The target was a DUF3244 domain-containing protein from an unclassified Bacteroides, and the sequence used may represent a single domain of it. The site addressed by the binder, a nanobody of 126 residues, consisted mainly of β-strands and their adjoining loops. All structures and binding effects described here were computed, and none was measured.

Target sequence: MMKQILLMIGALFIYSLSFSMTQAPGKKIILKGGNTLIPSSSVQVTLDKDKTLTTTFNKDMDNVTITIKKQSGEVISIENMDAKEWDICPTNIPDYKEGEYIIEISTPDGELEGQF

Starting nanobody: DVQLVESGGGLVQAGGSLRLSCAASGFNPEGYRNYWGRQAPGKGREWVSGISPKDDYPAYASSVKGRFTISRDNAKNTLYLQMNNLKPEDTALYYCVKYYIIDDDDDDYFNPIAYWGQGTQVTVSS

Predicted complex (target, then binder):
């Protein structure tokens, strides 16, 4: 843990050699919905300073649809995947404006939703 | 010393094929998850395809499904992306990522720790 923090502090020097980077986690997006089959704790959504939204799965989930849209209804991204434990799906949000977006995570067993 | 080096990019006509490689050094080949991302000029980073190191189960962005194939060779610690039927909209800097998850902090947060390559340019002309 301390080694990776020190790597971040010296990132300019080490970055030129290895292109590795350890960053603080982004803002966690609160997810609503879910059930015993897909509890809200099974998926984490974070938004980093580069306005990349990262969906992280802590268990296998088949036939997941990840939809990101504006509250106006404009769809930014739709991805479908069979997620495996610890898979991530990063999505950059172009021209991000806080509070204007919805993420929906839908499976045959239920759905989760967050606003950001 | 940890290093990811992509290669195999270039200029190709629409409909053509390229095979990208990402050679890794300083990593244990097991225990890391891998993906390819890309970044087109003036656009944000886009996830393209991921693969688990244990079961080699692939996942693909909808824009590349059926055209791209991810694979890896653990003996060479190398990740591959076979790109077929390339389109001009596939033009981008392609980069590989290795990451792992830290999940032992207080139960309510998963922290992906990622390592990135410099990328290899793919340019698809019409």

Numbering ran sequentially along each chain and followed no antibody convention. In the starting model, the binder's CDR3 reached from target Pro25 and Lys28 across Gln44 to Trp86 and Ile88. CDR1 lay against the target stretch from Glu85 to Pro90, CDR2 met Asp82 and Lys84, and the framework added contacts nearby. Each mutant was built on the best design so far and compared with it.

The Tyr99Ile/Tyr109Glu mutant's predicted grip on the target was far looser than that of the starting design. In CDR3, Tyr99 had hydrogen-bonded to the backbone of target Trp86 and Ile88 and rested against Ile88, while Tyr109 had lain against target Pro25 and Gln44 and bonded to the Gly26 backbone. Isoleucine has no hydroxyl, and glutamate puts a charge in place of a ring. The mutant could not be placed reliably on the target, and either swap may have been responsible.

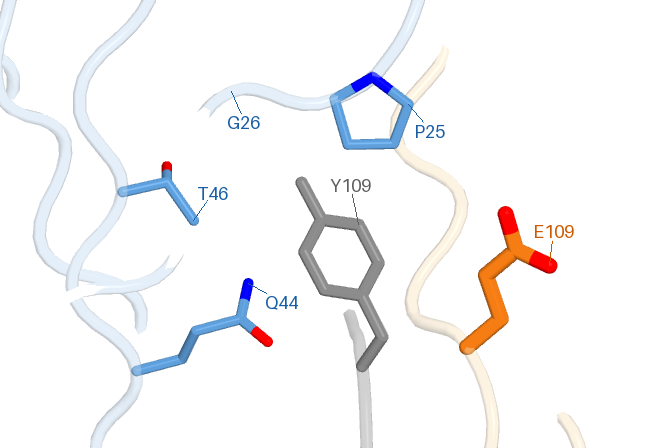
Binder swap Tyr109Glu near target Pro25, Gly26, Gln44 and Thr46, with the old side chain in gray, the new one in orange and target residues in blue. Each close-up shows one of several predicted models, with close polar atoms joined by dashes; the text goes by what most predictions agree on, which may be fewer bonds.

The Tyr100Glu/Tyr115Ala mutant was expected to bind much more weakly than the starting design. Of these CDR3 residues, Tyr100 had made no lasting target contact and Tyr115 had rested on target Ser20. Such modest contacts did not explain so large a loss, and no dependable model of the new complex emerged. Tyr100 may have helped to support the loop.

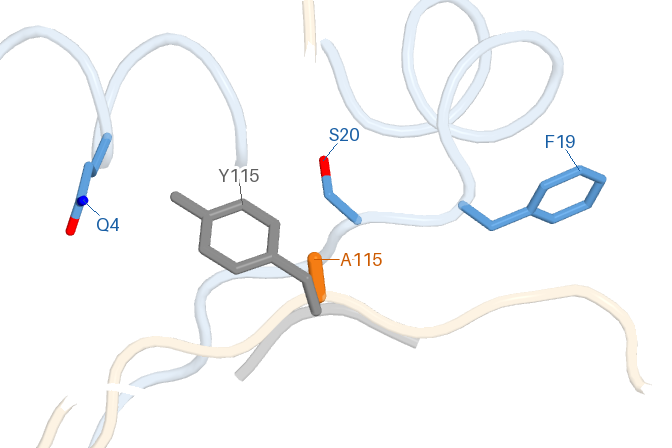
Binder swap Tyr115Ala with target Gln4, Phe19 and Ser20.

According to the model, Tyr35Phe/Phe110Val likely diminished binding greatly. Tyr35 in CDR1 had lain against target Ile88 and Pro90. Phe110 in CDR3 had nestled among target Gln44, Thr56, Asn58 and Trp86, with its backbone hydrogen-bonded to Gln44. The new contacts were uncertain. Position 35 kept its ring, so the small valine seemed the likelier cause, although the swaps were not tested separately.

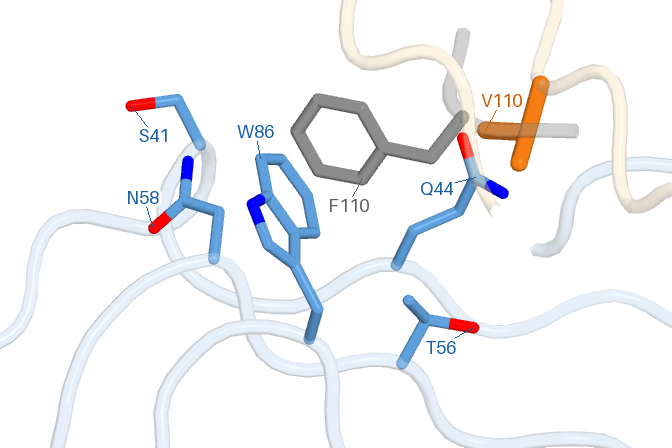
Binder swap Phe110Val with target Gln44, Thr56, Asn58 and Trp86.

For Tyr57His/Phe110Thr, computed affinity fell steeply. Tyr57 in CDR2 had hydrogen-bonded to target Asp82 and leaned on both Asp82 and Lys84. Histidine has a shorter reach, and threonine could hardly cover the surface occupied by binder Phe110. Both patches may have suffered, but the mutant's position on the target remained unresolved.

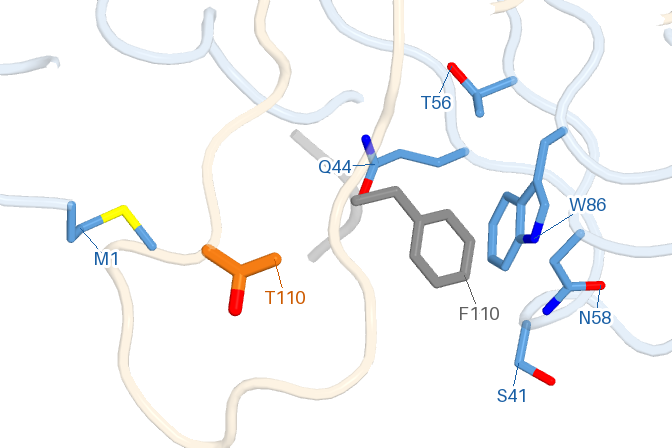
Binder swap Phe110Thr with target Gln44, Thr56, Asn58 and Trp86.

The predicted effect of Arg33Leu/Pro112Val on binding was strongly unfavorable. Arg33 in CDR1 had hydrogen-bonded to the backbone of target Glu85 and lain along Trp86, whereas Pro112 in CDR3 had only grazed target Thr56. A leucine side chain cannot form that bond, and removing a proline can loosen a loop. Without a trustworthy bound structure, both explanations stayed open.

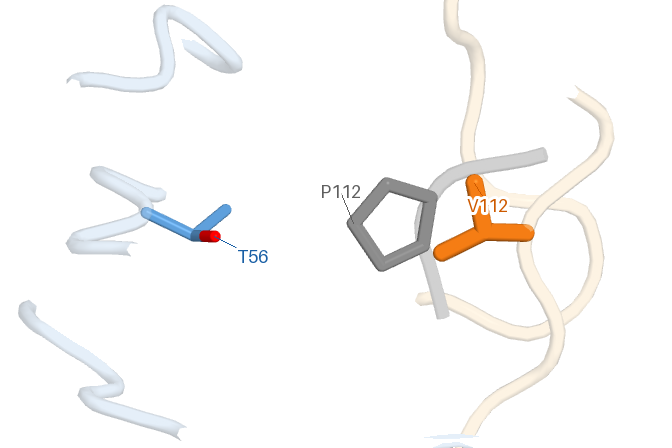
Binder swap Pro112Val with target Thr56.

The modelled hold of Tyr100Phe/Ile101Thr on the target was much looser than before. Binder Tyr100 had lacked a steady partner, but its CDR3 neighbor Ile101 had pressed against target Trp86. The smaller, more polar threonine may have suited that indole ring poorly, though the new contacts could not be established and a role for the lost tyrosine hydroxyl was not excluded.

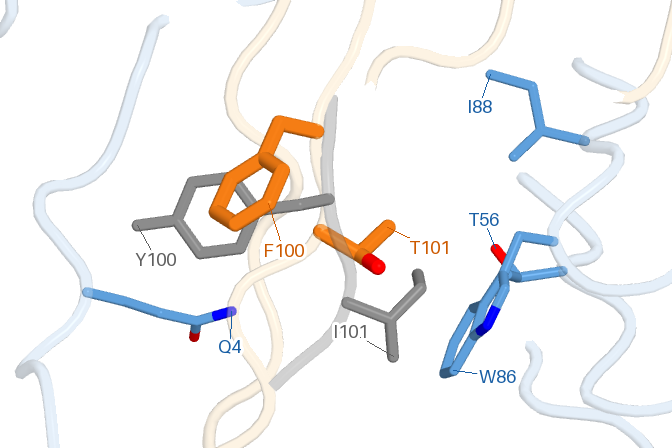
Binder swaps Tyr100Phe/Ile101Thr with target Thr56, Trp86 and Ile88.

Asp108Ser/Phe110His was predicted to bind far more weakly than the starting design. Asp108 in CDR3 had bonded to target Lys28 through its backbone, which serine could in principle also do. Histidine kept a ring at position 110, but a smaller and more polar one. No reliable complex was obtained, hinting that aromatic character alone might not satisfy the surface between target Gln44 and Trp86.

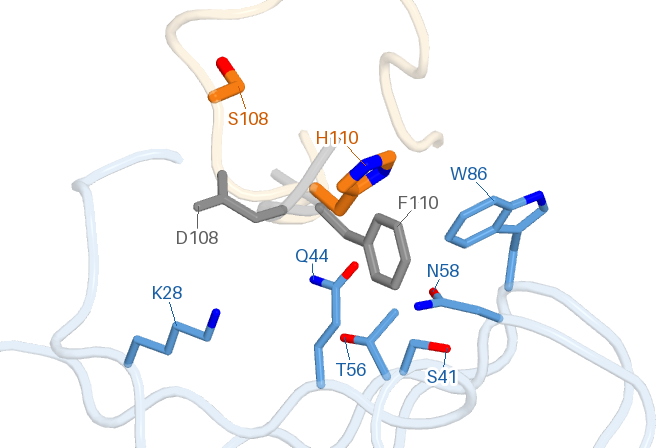
Binder swaps Asp108Ser/Phe110His with target Lys28, Gln44, Thr56, Asn58 and Trp86.

By the model's account, Asp108Phe/Tyr109Met likely had little or no effect on binding. Binder Phe108 kept the backbone hydrogen bond to target Lys28. Met109 still lay against target Pro25 and now met Lys28, but gave up the tyrosine's contacts with Gly26 and Gln44. Neither original side chain therefore appeared indispensable, but with no gain the swaps were not carried forward.

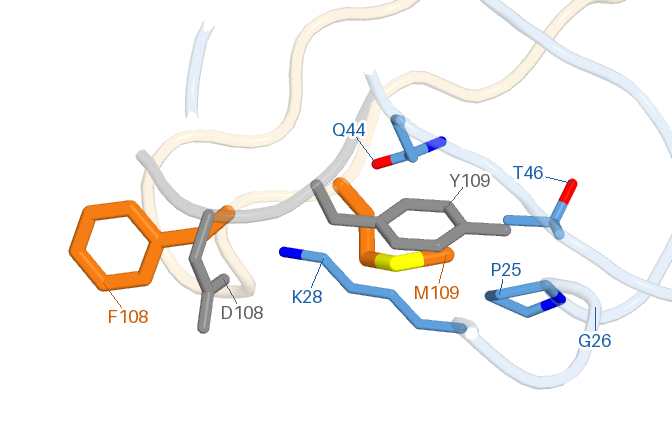
Binder swaps Asp108Phe/Tyr109Met with target Pro25, Gly26, Lys28 and Gln44.

With Ile101Leu/Phe110Val, predicted affinity dropped sharply. Both original binder residues had touched target Trp86, and Phe110 had also covered Gln44, Thr56 and Asn58. The replacements remained hydrophobic, yet the mutant found no convincing placement, which suggested that side-chain size and shape also mattered here.

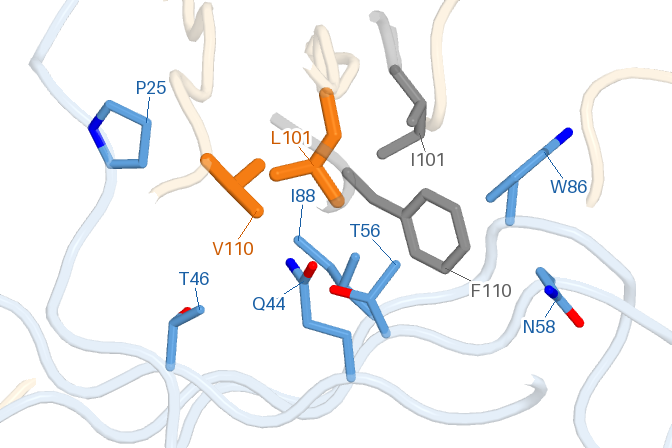
Binder swaps Ile101Leu/Phe110Val with target Gln44, Thr56, Asn58, Trp86 and Ile88.

The computed effect of Tyr99Leu/Ala114His was highly unfavorable. Leucine could offer hydrophobic contact to target Ile88, but its side chain could not reproduce the hydrogen bonds from binder Tyr99 to the target backbone. Ala114 in CDR3 had merely brushed target Met21, and a bulkier histidine might have crowded its surroundings. The modelled complex was too uncertain to distinguish these causes.

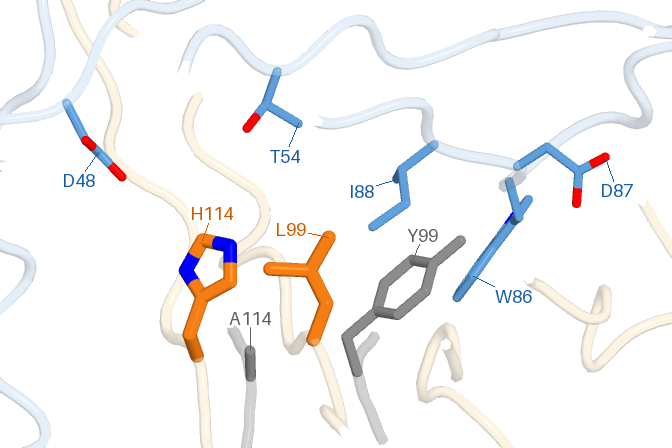
Binder swaps Tyr99Leu/Ala114His with target Asp48, Thr54, Trp86 and Ile88.

The Gly31Asn/Tyr99Arg mutant's grip was predicted to be far looser than the starting design's. Gly31 in CDR1 had held no stable target contact, though its flexibility may have served the loop. Arginine can donate hydrogen bonds, but it is charged and flexible, and may have been a poor substitute for the rigid tyrosine beside target Trp86 and Ile88. Where it would sit could not be determined.

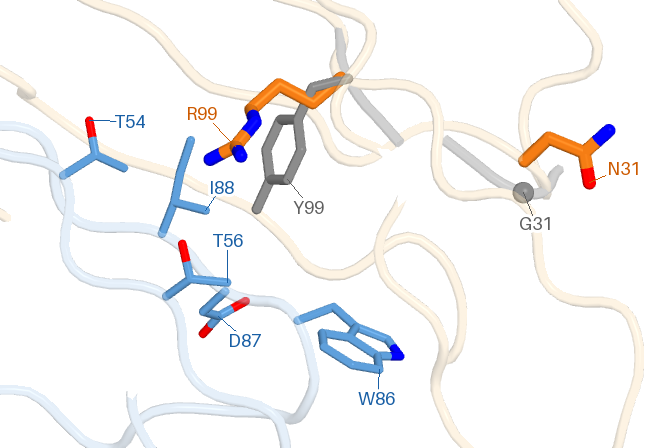
Binder swaps Gly31Asn/Tyr99Arg with target Trp86, Asp87 and Ile88.

The Asp103Met/Asp108Asn mutant was expected to bind more strongly than the starting design. Both CDR3 positions kept their partners, with Met103 resting on target Trp86 and the Asn108 backbone bonding to target Lys28. Methionine plausibly suited the indole better than a carboxylate, which is costly to withdraw from water. The pair also removed negative charge from a very acidic loop, however, and neither swap could be credited alone. This mutant became the best design so far.

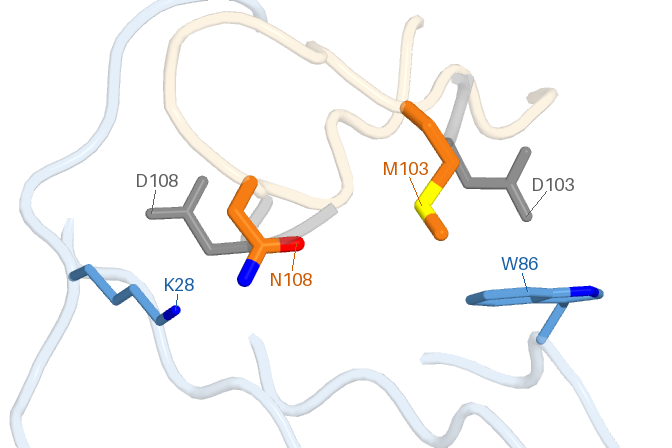
Binder swaps Asp103Met/Asp108Asn with target Lys28 and Trp86.

The model indicated that Tyr99Leu/Phe110Asn, added to that design, likely diminished binding severely. It removed both the tyrosine that bonded to the backbone of target Trp86 and Ile88 and the phenylalanine that spanned Gln44 to Trp86. No credible bound arrangement remained, consistent with earlier mutants that lacked either ring.

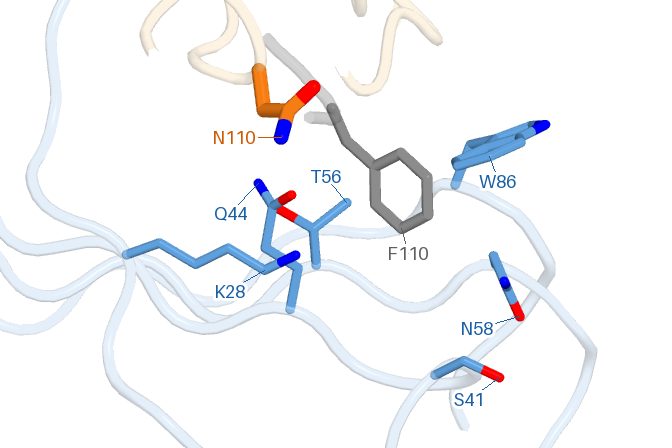
Binder swap Phe110Asn with target Gln44, Thr56, Asn58 and Trp86.

For Arg33Phe/Tyr109His, modelled affinity fell far below that of the best design so far. In that design, binder Tyr109 bonded to the backbone of target Gly26 and lay against Gln44 and Thr46. The mutant's contacts could not be assigned, but position 109 had already tolerated methionine, so suspicion fell more on position 33. Phenylalanine there might still meet target Trp86, but could not replace the arginine's hydrogen bond to Glu85.

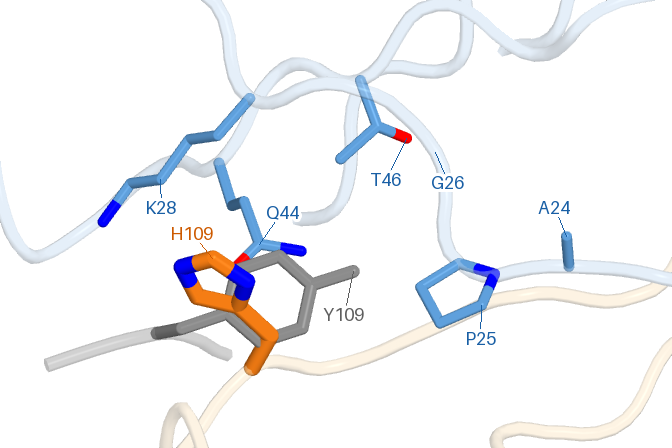
Binder swap Tyr109His with target Pro25, Gly26, Gln44 and Thr46.

The predicted effect of Tyr109Ser/Tyr115Asn on binding was favorable. Binder Ser109 lost the bond to target Gly26 and only skimmed Lys28 and Gln44, while Asn115 settled against target Met21, where the tyrosine had by then made only faint contact with Ser20. Elsewhere, binder Phe110 gained contact with target Val43, binder Asn111 with Pro25 and binder Pro112 with Ile88, although the backbone bond from binder Asn108 to Lys28 disappeared. The smaller side chains may together have let CDR3 seat more closely. Both swaps were kept.

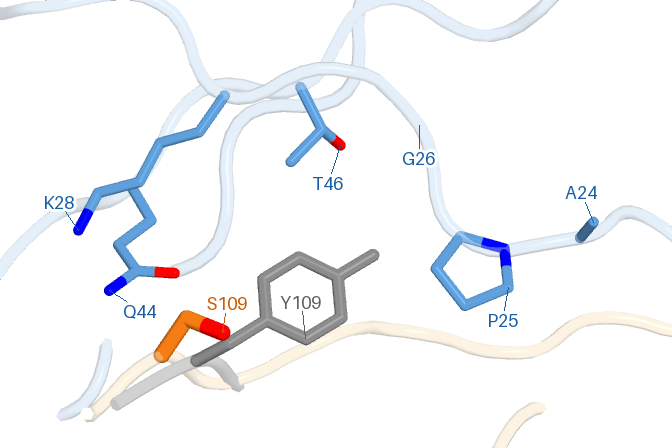
Binder swap Tyr109Ser with target Pro25, Gly26, Lys28 and Gln44.

The best design overall thus carried Asp103Met/Asp108Asn/Tyr109Ser/Tyr115Asn. It was predicted to bind far better than the starting nanobody, and its interface was modelled with confidence.

Final nanobody: DVQLVESGGGLVQAGGSLRLSCAASGFNPEGYRNYWGRQAPGKGREWVSGISPKDDYPAYASSVKGRFTISRDNAKNTLYLQMNNLKPEDTALYYCVKYYIIMDDDDNSFNPIANWGQGTQVTVSS

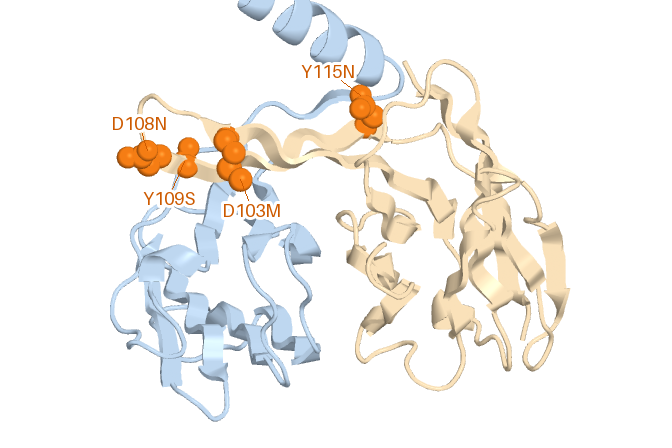
The whole final complex, with the target in pale blue, the binder in pale orange and the side chains that differ from the start as orange spheres.

Taken together, the predictions favored a binder that surrounded target Trp86 and hydrogen-bonded to the backbone on and beside it. On the binder, this meant arginine at 33, tyrosine at 99, isoleucine at 101 and phenylalanine at 110, the last also covering target Val43, Gln44, Thr56 and Asn58. Every mutant that altered one of these fared far worse, although each carried a second swap, so their individual importance remained an inference. Around this core, binder Tyr35 and Trp47 covered target Ile88 to Pro90, and binder Tyr57 engaged Asp82 and Lys84. The final model also showed salt bridges from binder Arg45 and Lys54 to target Asp50 and Asp60, respectively.

The room for improvement lay in other parts of CDR3, where the predictions favored methionine at 103 paired with neutral asparagine at 108, and a small serine at 109 paired with asparagine at 115. Hydrogen bonds to the target loop at Gly26 and Lys28 appeared expendable when packing grew elsewhere. The predictions argued against smaller or more polar residues at 110, aliphatic or charged replacements at 99 and hydrophobic replacements at 33. They also counselled caution with seemingly conservative swaps at 101, and with Tyr100 despite its lack of steady contact with the target.